# Side-chain swaps in a nanobody against a Mycobacteriales protein

The target was a pyridoxamine 5'-phosphate oxidase N-terminal domain-containing protein from Mycobacteriales.

Target sequence: MASLDDAAVRDFLTSGTKTGHLGYTASDGRPLVAPVWFVLDGDRLAFNTGATTAKGRAIGRDPRIVLTVDLQEPPYAFVQVQGCAVVSEDLDEVKRIATLCGARYMGADRAQEFGDRNGVPGELVIWIETDKVIASLDATA

Starting nanobody, numbered sequentially along the chain: QVQLVESGGALVQPGGSLRLSCAASGFTLGLASTRWYRQAPGKEREWVAGMAPYSSWKSYEDSVKGRFTISRDDARNTVYLQMNSLKPEDTAVYYCNVIKSREYWGQGTQVTVSS

The predicted pose of the binder on its target:
């Protein structure tokens, strides 16, 4: 059984700038998917979204979410993390995660810029409280 | 066995206030998303308010924002819905709901707002 404690899983999730594809539920029950920047924060994946965006409102209604990360070339590896949202609007936490995301996706020299841009009132941090991990790290071997 | 029991529903005049309670047993409310739904006659059940696990973050349907407040008492394992400035349109059966890996519903409590 795959876990976020597995070194291979952690390395796959944190390497490079692969975005997460976040699955969430529309108000009428339809499945929706959108890309998000994310980081591994301790034992949980974390990302930001605005409280009034489609994602933010949906998570407020239904905390069940999934995040998938994949490789677009051989071996076409992927990791899927299923769980429930844990939400905070604490500005220090929002800014911390926004800064970490900035560092990951735009480089360390722009980390603070994105922390300041995205770490503002009205923004949330979402941690995924993990229920299940599916990993296929050697799918084409 | 998980049980959710709502109470506090009543007949109240427009502009009035009520506080609904939902007592939980067999489950710790702070570990899950705790939500209130309502269903008016002839309408689909709709989400009203929610409270995230492990935190104080709260969310509301637009029509109740500023009038309704969700809260949780972890010591009593109870979630509340404080409803102020009630309108006839708020008339419905109100349901407590808990979700984490499974979803659980209460039996509902009737709120009627009428002059």

All structures, and all verdicts on whether binding rose, fell or held, were computed rather than measured.

## Round 1: Ile99

Valine in place of the nanobody's Ile99 left predicted affinity about the same. Both side chains rested against the target's Pro63 and Arg64, so this CDR3 position apparently did not need isoleucine's extra carbon. The starting design remained the template.

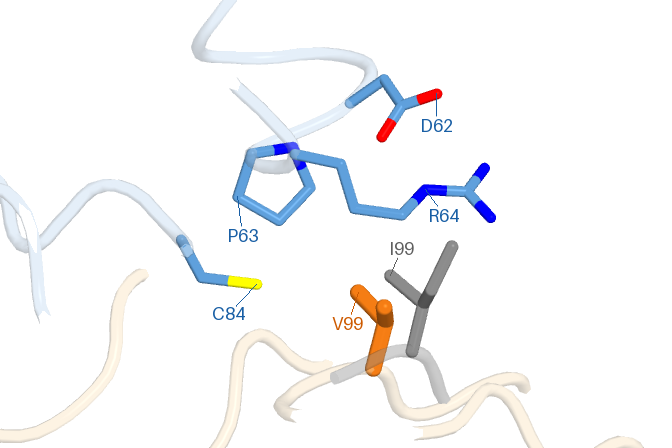
Valine in place of Ile99 near target Pro63 and Arg64, with the old side chain gray, the new one orange and target residues blue. In every panel, a dashed line is a polar contact in that particular model; some don't hold up in repeat predictions, and the text doesn't count them.

## Round 2: Ser33 and Ile99

Tyrosine in place of Ser33, with glutamate in place of Ile99, underperformed in silico. Both original residues had touched the target's Pro63, and the variant could not be placed reliably. Added bulk or charge beside that nonpolar ring may have been responsible, but neither swap was isolated.

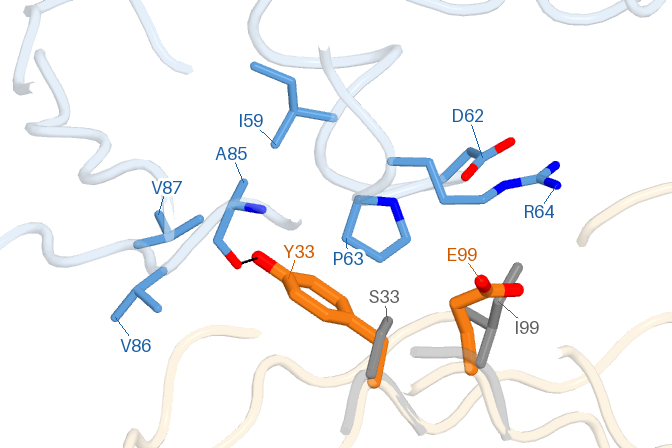
Tyrosine in place of Ser33 and glutamate in place of Ile99, with target Pro63, Arg64 and Val86.

## Round 3: Tyr54

Predicted affinity decreased with tryptophan in place of Tyr54. The CDR2 tyrosine had lain against the target's Val86. The larger double ring may have fitted poorly there, though no dependable pose emerged to show it.

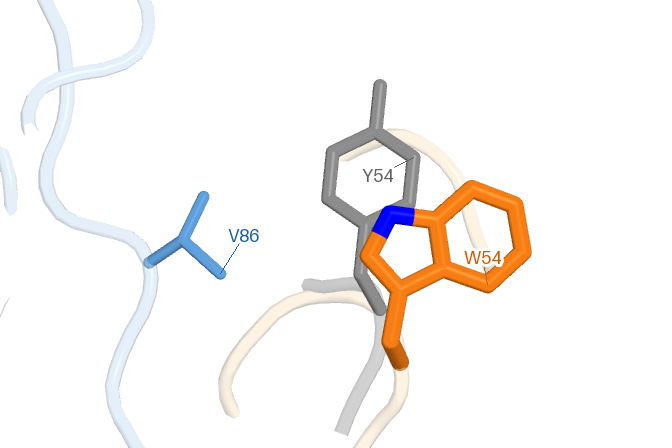
Tryptophan in place of Tyr54, beside target Val86.

## Round 4: Arg35

Alanine in place of Arg35 was expected to hurt. The arginine had hydrogen-bonded to the backbone of the target's Arg61, which a methyl group cannot do. The complex became uncertain, suggesting that this bond helped anchor the nanobody.

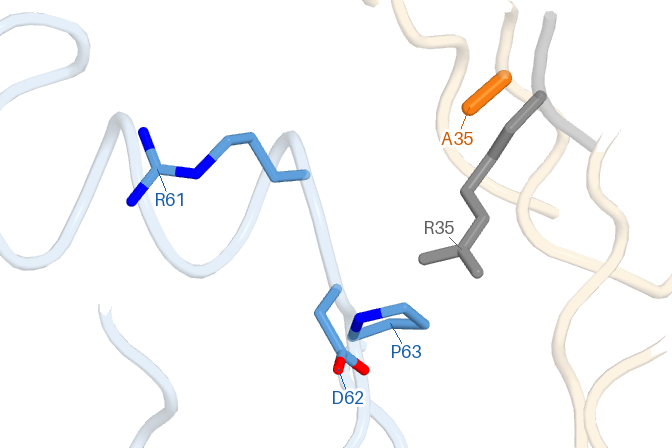
Alanine in place of Arg35, with target Arg61, Asp62 and Pro63.

## Round 5: Trp57

With tyrosine in place of Trp57, the prediction hardly moved. The smaller ring lost touch with the target's Gly60 but still met Val87, Glu89 and Leu124, so either aromatic seemed able to cover this patch. The template kept tryptophan.

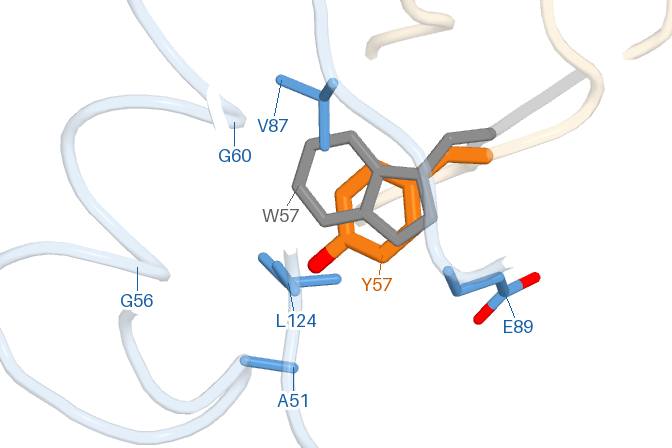
Tyrosine in place of Trp57, with target Gly60, Val87, Glu89 and Leu124.

## Round 6: Ala52

Serine in place of Ala52 came out far ahead in the prediction. It preserved alanine's contact with the target's Val87 and added a hydrogen bond to that residue's backbone. A small hydroxyl probably suited the strand by satisfying an exposed polar group without crowding it. The nanobody's Lys100 also gained a salt bridge to target Glu129. This design became the template.

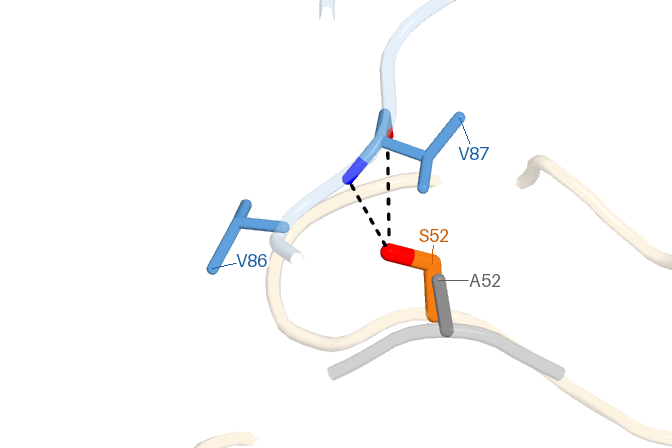
Serine in place of Ala52, beside target Val86 and Val87.

## Round 7: Ser59

Tyrosine in place of Ser59 lowered predicted affinity. Serine had hydrogen-bonded to the backbone of the target's Gly60, whereas the ring merely leaned on Gly60 and Val87. The nanobody also lost Trp57's contact with Gly60 and Lys100's bridge to Glu129. Bulk appeared to be a poor substitute for the short polar link.

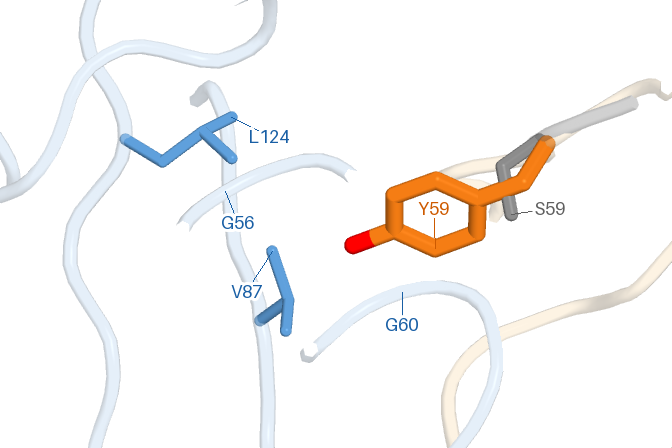
Tyrosine in place of Ser59, with target Gly60, Val87 and Leu124.

## Round 8: Arg35 and Ser101

Tyrosine in place of Arg35, together with threonine in place of Ser101, fell far behind in the prediction. No trustworthy pose was found. Ser101 had only grazed the target's Asp131, while Arg35 had bonded to the Arg61 backbone despite the nearby positive charge of target Arg64. Round 4 made the missing arginine the likelier cause.

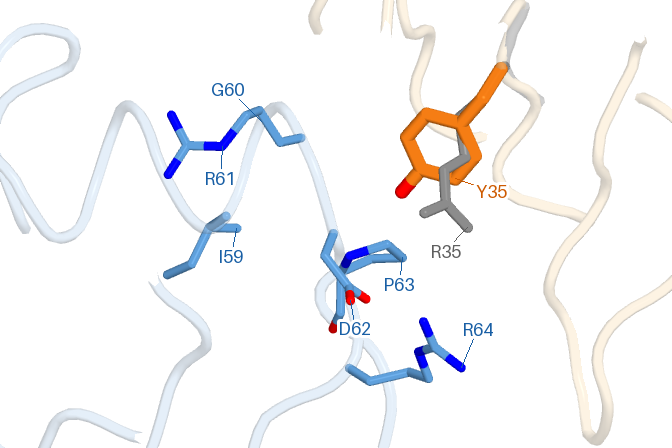
Tyrosine in place of Arg35, laid onto the earlier design's pose near target Arg61, Pro63 and Arg64.

## Round 9: Arg35 and Tyr54

Predicted affinity decreased sharply with glutamine in place of Arg35 and histidine in place of Tyr54. The binding position was left unresolved. Glutamine can donate hydrogen bonds but may have been too short to reach the target's Arg61 backbone, and histidine offered less surface to Val86. Their effects could not be separated.

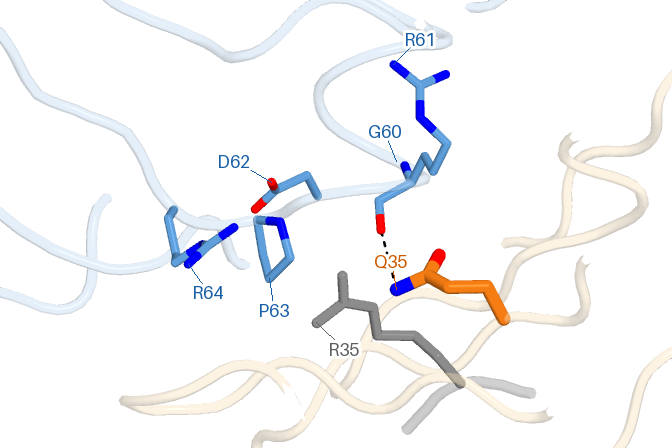
Glutamine in place of Arg35, with target Arg61, Asp62 and Arg64.

## Round 10: Ile99

Tryptophan in place of Ile99 underperformed the template in silico. It kept the target's Pro63 and Arg64 and reached Cys84, while the nanobody's Arg35 and Pro53 picked up Pro63 and Val86, respectively. Arg35 also escaped the like charge of Arg64. However, the nanobody's Glu103 lost its salt bridge to Arg64, a disruption that may have outweighed these gains.

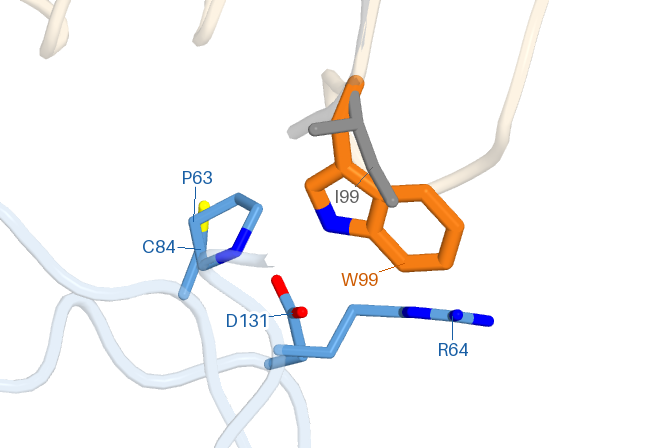
Tryptophan in place of Ile99, with target Pro63, Arg64 and Cys84.

## Round 11: Ser52

Threonine in place of Ser52 was expected to hurt badly. Although it retained a hydroxyl, the model could no longer seat the nanobody with confidence. Serine had both touched and hydrogen-bonded to the target's Val87, and that spot probably had no room for an extra methyl group.

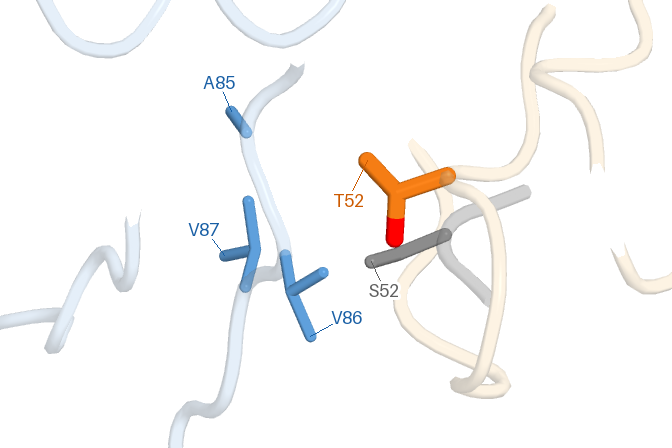
Threonine in place of Ser52, beside target Ala85, Val86 and Val87.

## Round 12: Ser55

Threonine in place of Ser55 brought a large increase in predicted affinity. The hydrogen bond to the target's Val87 backbone survived, now joined by packing against that valine. The nanobody's Tyr54 also came to touch and hydrogen-bond with target Glu129. Here the methyl group seemed to have room and may have settled the loop. The swap entered the template.

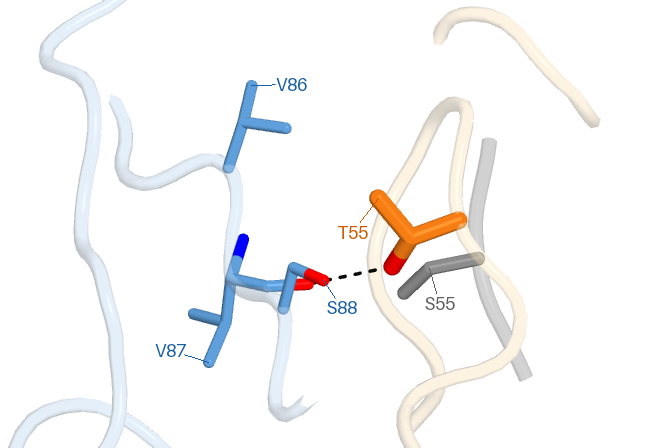
Threonine in place of Ser55, with target Val86, Val87 and Ser88.

## Round 13: Ile99

On the new template, valine in place of Ile99 came out level in the prediction. It still met the target's Pro63 and Arg64. The nanobody's Arg35 gained a salt bridge to target Asp62, while Ser52 stopped packing against Val87, with no evident net effect. Isoleucine stayed.

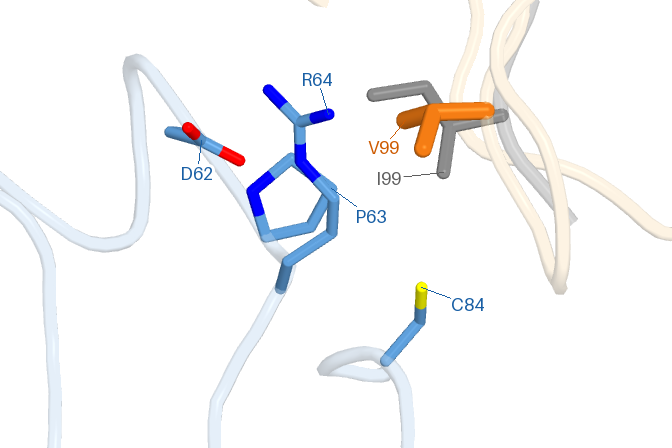
Valine in place of Ile99, with target Asp62, Pro63 and Arg64.

## Round 14: Ser33 and Tyr54

Phenylalanine in place of Ser33, with arginine in place of Tyr54, outperformed the template in silico. The phenyl ring extended serine's contact with the target's Pro63 to Gly60. Arginine still lay along Val86 and Glu129 and exchanged tyrosine's hydrogen bond to Glu129 for a salt bridge, although it approached the target's positive Arg44.

The nanobody's Lys100 gave up its own bridge to Glu129, Trp47 lost contact with Gly60, and Thr55 ceased packing against Val87. Wider nonpolar coverage and the new charge pair plausibly compensated, but neither swap could be credited alone. Both were carried forward.

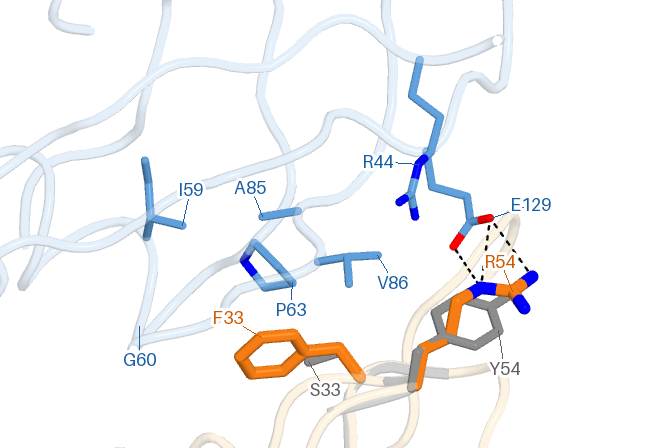
Phenylalanine in place of Ser33 and arginine in place of Tyr54, with target Arg44, Gly60, Pro63, Val86 and Glu129.

## Round 15: Pro53 and Ser59

Tryptophan in place of Pro53, with histidine in place of Ser59, came out far behind in the prediction. Tryptophan touched only the target's Val86, as proline had. Histidine leaned on target Arg57 and Gly60 but lacked serine's backbone bond to Gly60, echoing round 7. Losing proline's rigidity may also have contributed.

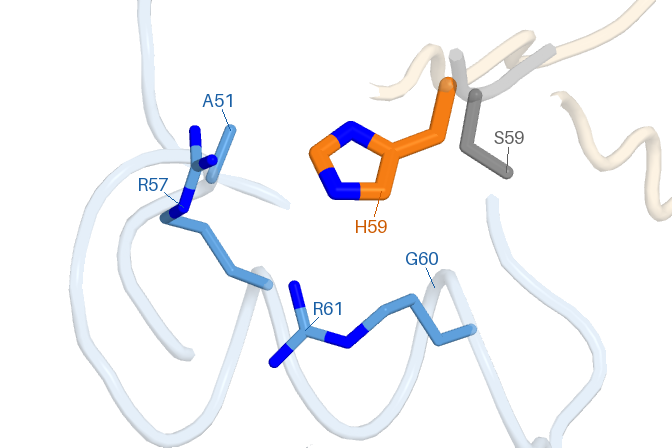
Histidine in place of Ser59, with target Arg57, Gly60 and Arg61.

## Round 16: Phe33 and Ser52

Isoleucine in place of Phe33 and tyrosine in place of Ser52 together reduced predicted affinity steeply. No convincing complex formed in the model. The pair removed the ring covering the target's Gly60 and Pro63 and the small hydroxyl bonded to Val87. Given round 11, crowding at position 52 was a reasonable suspect, though it was not isolated.

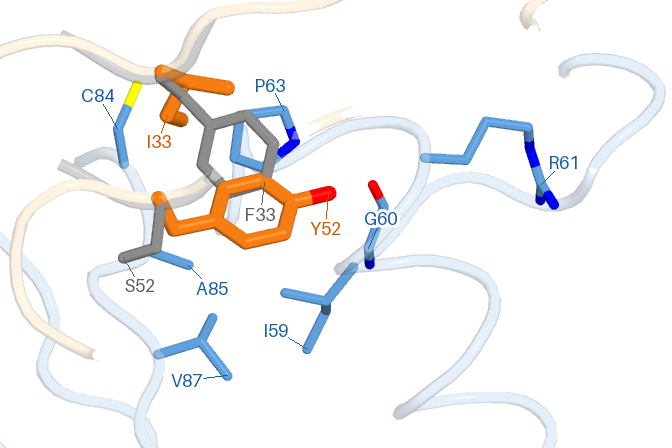
Tyrosine in place of Ser52 and isoleucine in place of Phe33, laid onto the earlier design's pose near target Gly60, Pro63 and Val87.

## Round 17: Ile99

Valine in place of Ile99 made no appreciable difference in silico. Contacts with the target's Pro63 and Arg64 persisted, and the nanobody's Arg35 additionally touched Pro63. The shorter side chain again seemed sufficient, and the template was unchanged.

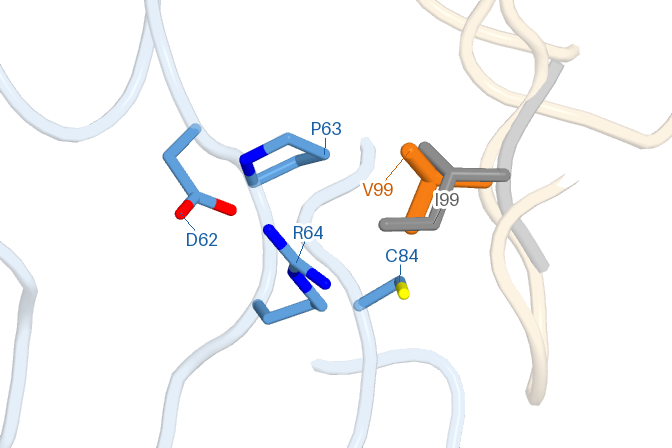
Valine in place of Ile99, near target Pro63, Arg64 and Cys84.

## What the target wants from a binder

The best design was the template from round 14, carrying Phe33, Ser52, Arg54 and Thr55. It far outperformed the starting nanobody in silico, with a confidently modelled interface.

Final sequence: QVQLVESGGALVQPGGSLRLSCAASGFTLGLAFTRWYRQAPGKEREWVAGMSPRTSWKSYEDSVKGRFTISRDDARNTVYLQMNSLKPEDTAVYYCNVIKSREYWGQGTQVTVSS

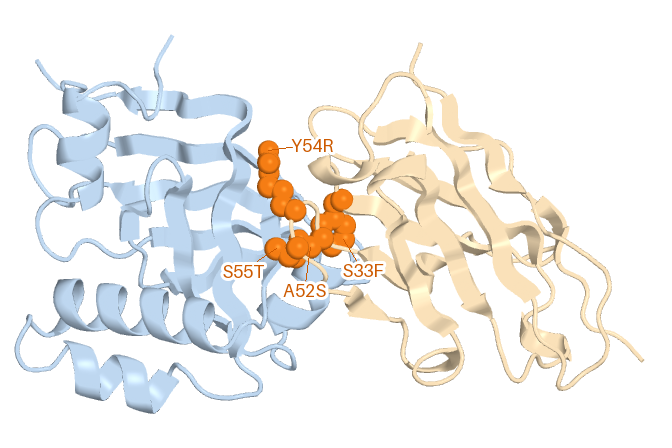
The final complex, with the target pale blue, the nanobody pale orange and side chains that differ from the start as orange spheres.

The predictions favored side chains that hydrogen-bonded to the target's backbone: the nanobody's Ser52 and Thr55 to Val87, Ser59 to Gly60, and the long Arg35 to Arg61. Size mattered locally, since threonine was expected to help at position 55 but hurt at 52.

Around these anchors, the models accepted tryptophan or tyrosine at nanobody position 57, over target Val87, Glu89 and Leu124, and isoleucine or valine at 99, against Pro63 and Arg64. Phe33 over Gly60 and Pro63 and Arg54 paired with Glu129 were favored as a combination. The nanobody's Trp47 against Arg61, Pro53 against Val86 and Glu103 bridging to Arg64 completed the interface.

The predictions argued against replacing Arg35, going larger than serine at 52, putting rings at 59, or using tryptophan at 54 or 99. Extra contact was no guarantee of a computed gain, particularly when it cost a backbone hydrogen bond.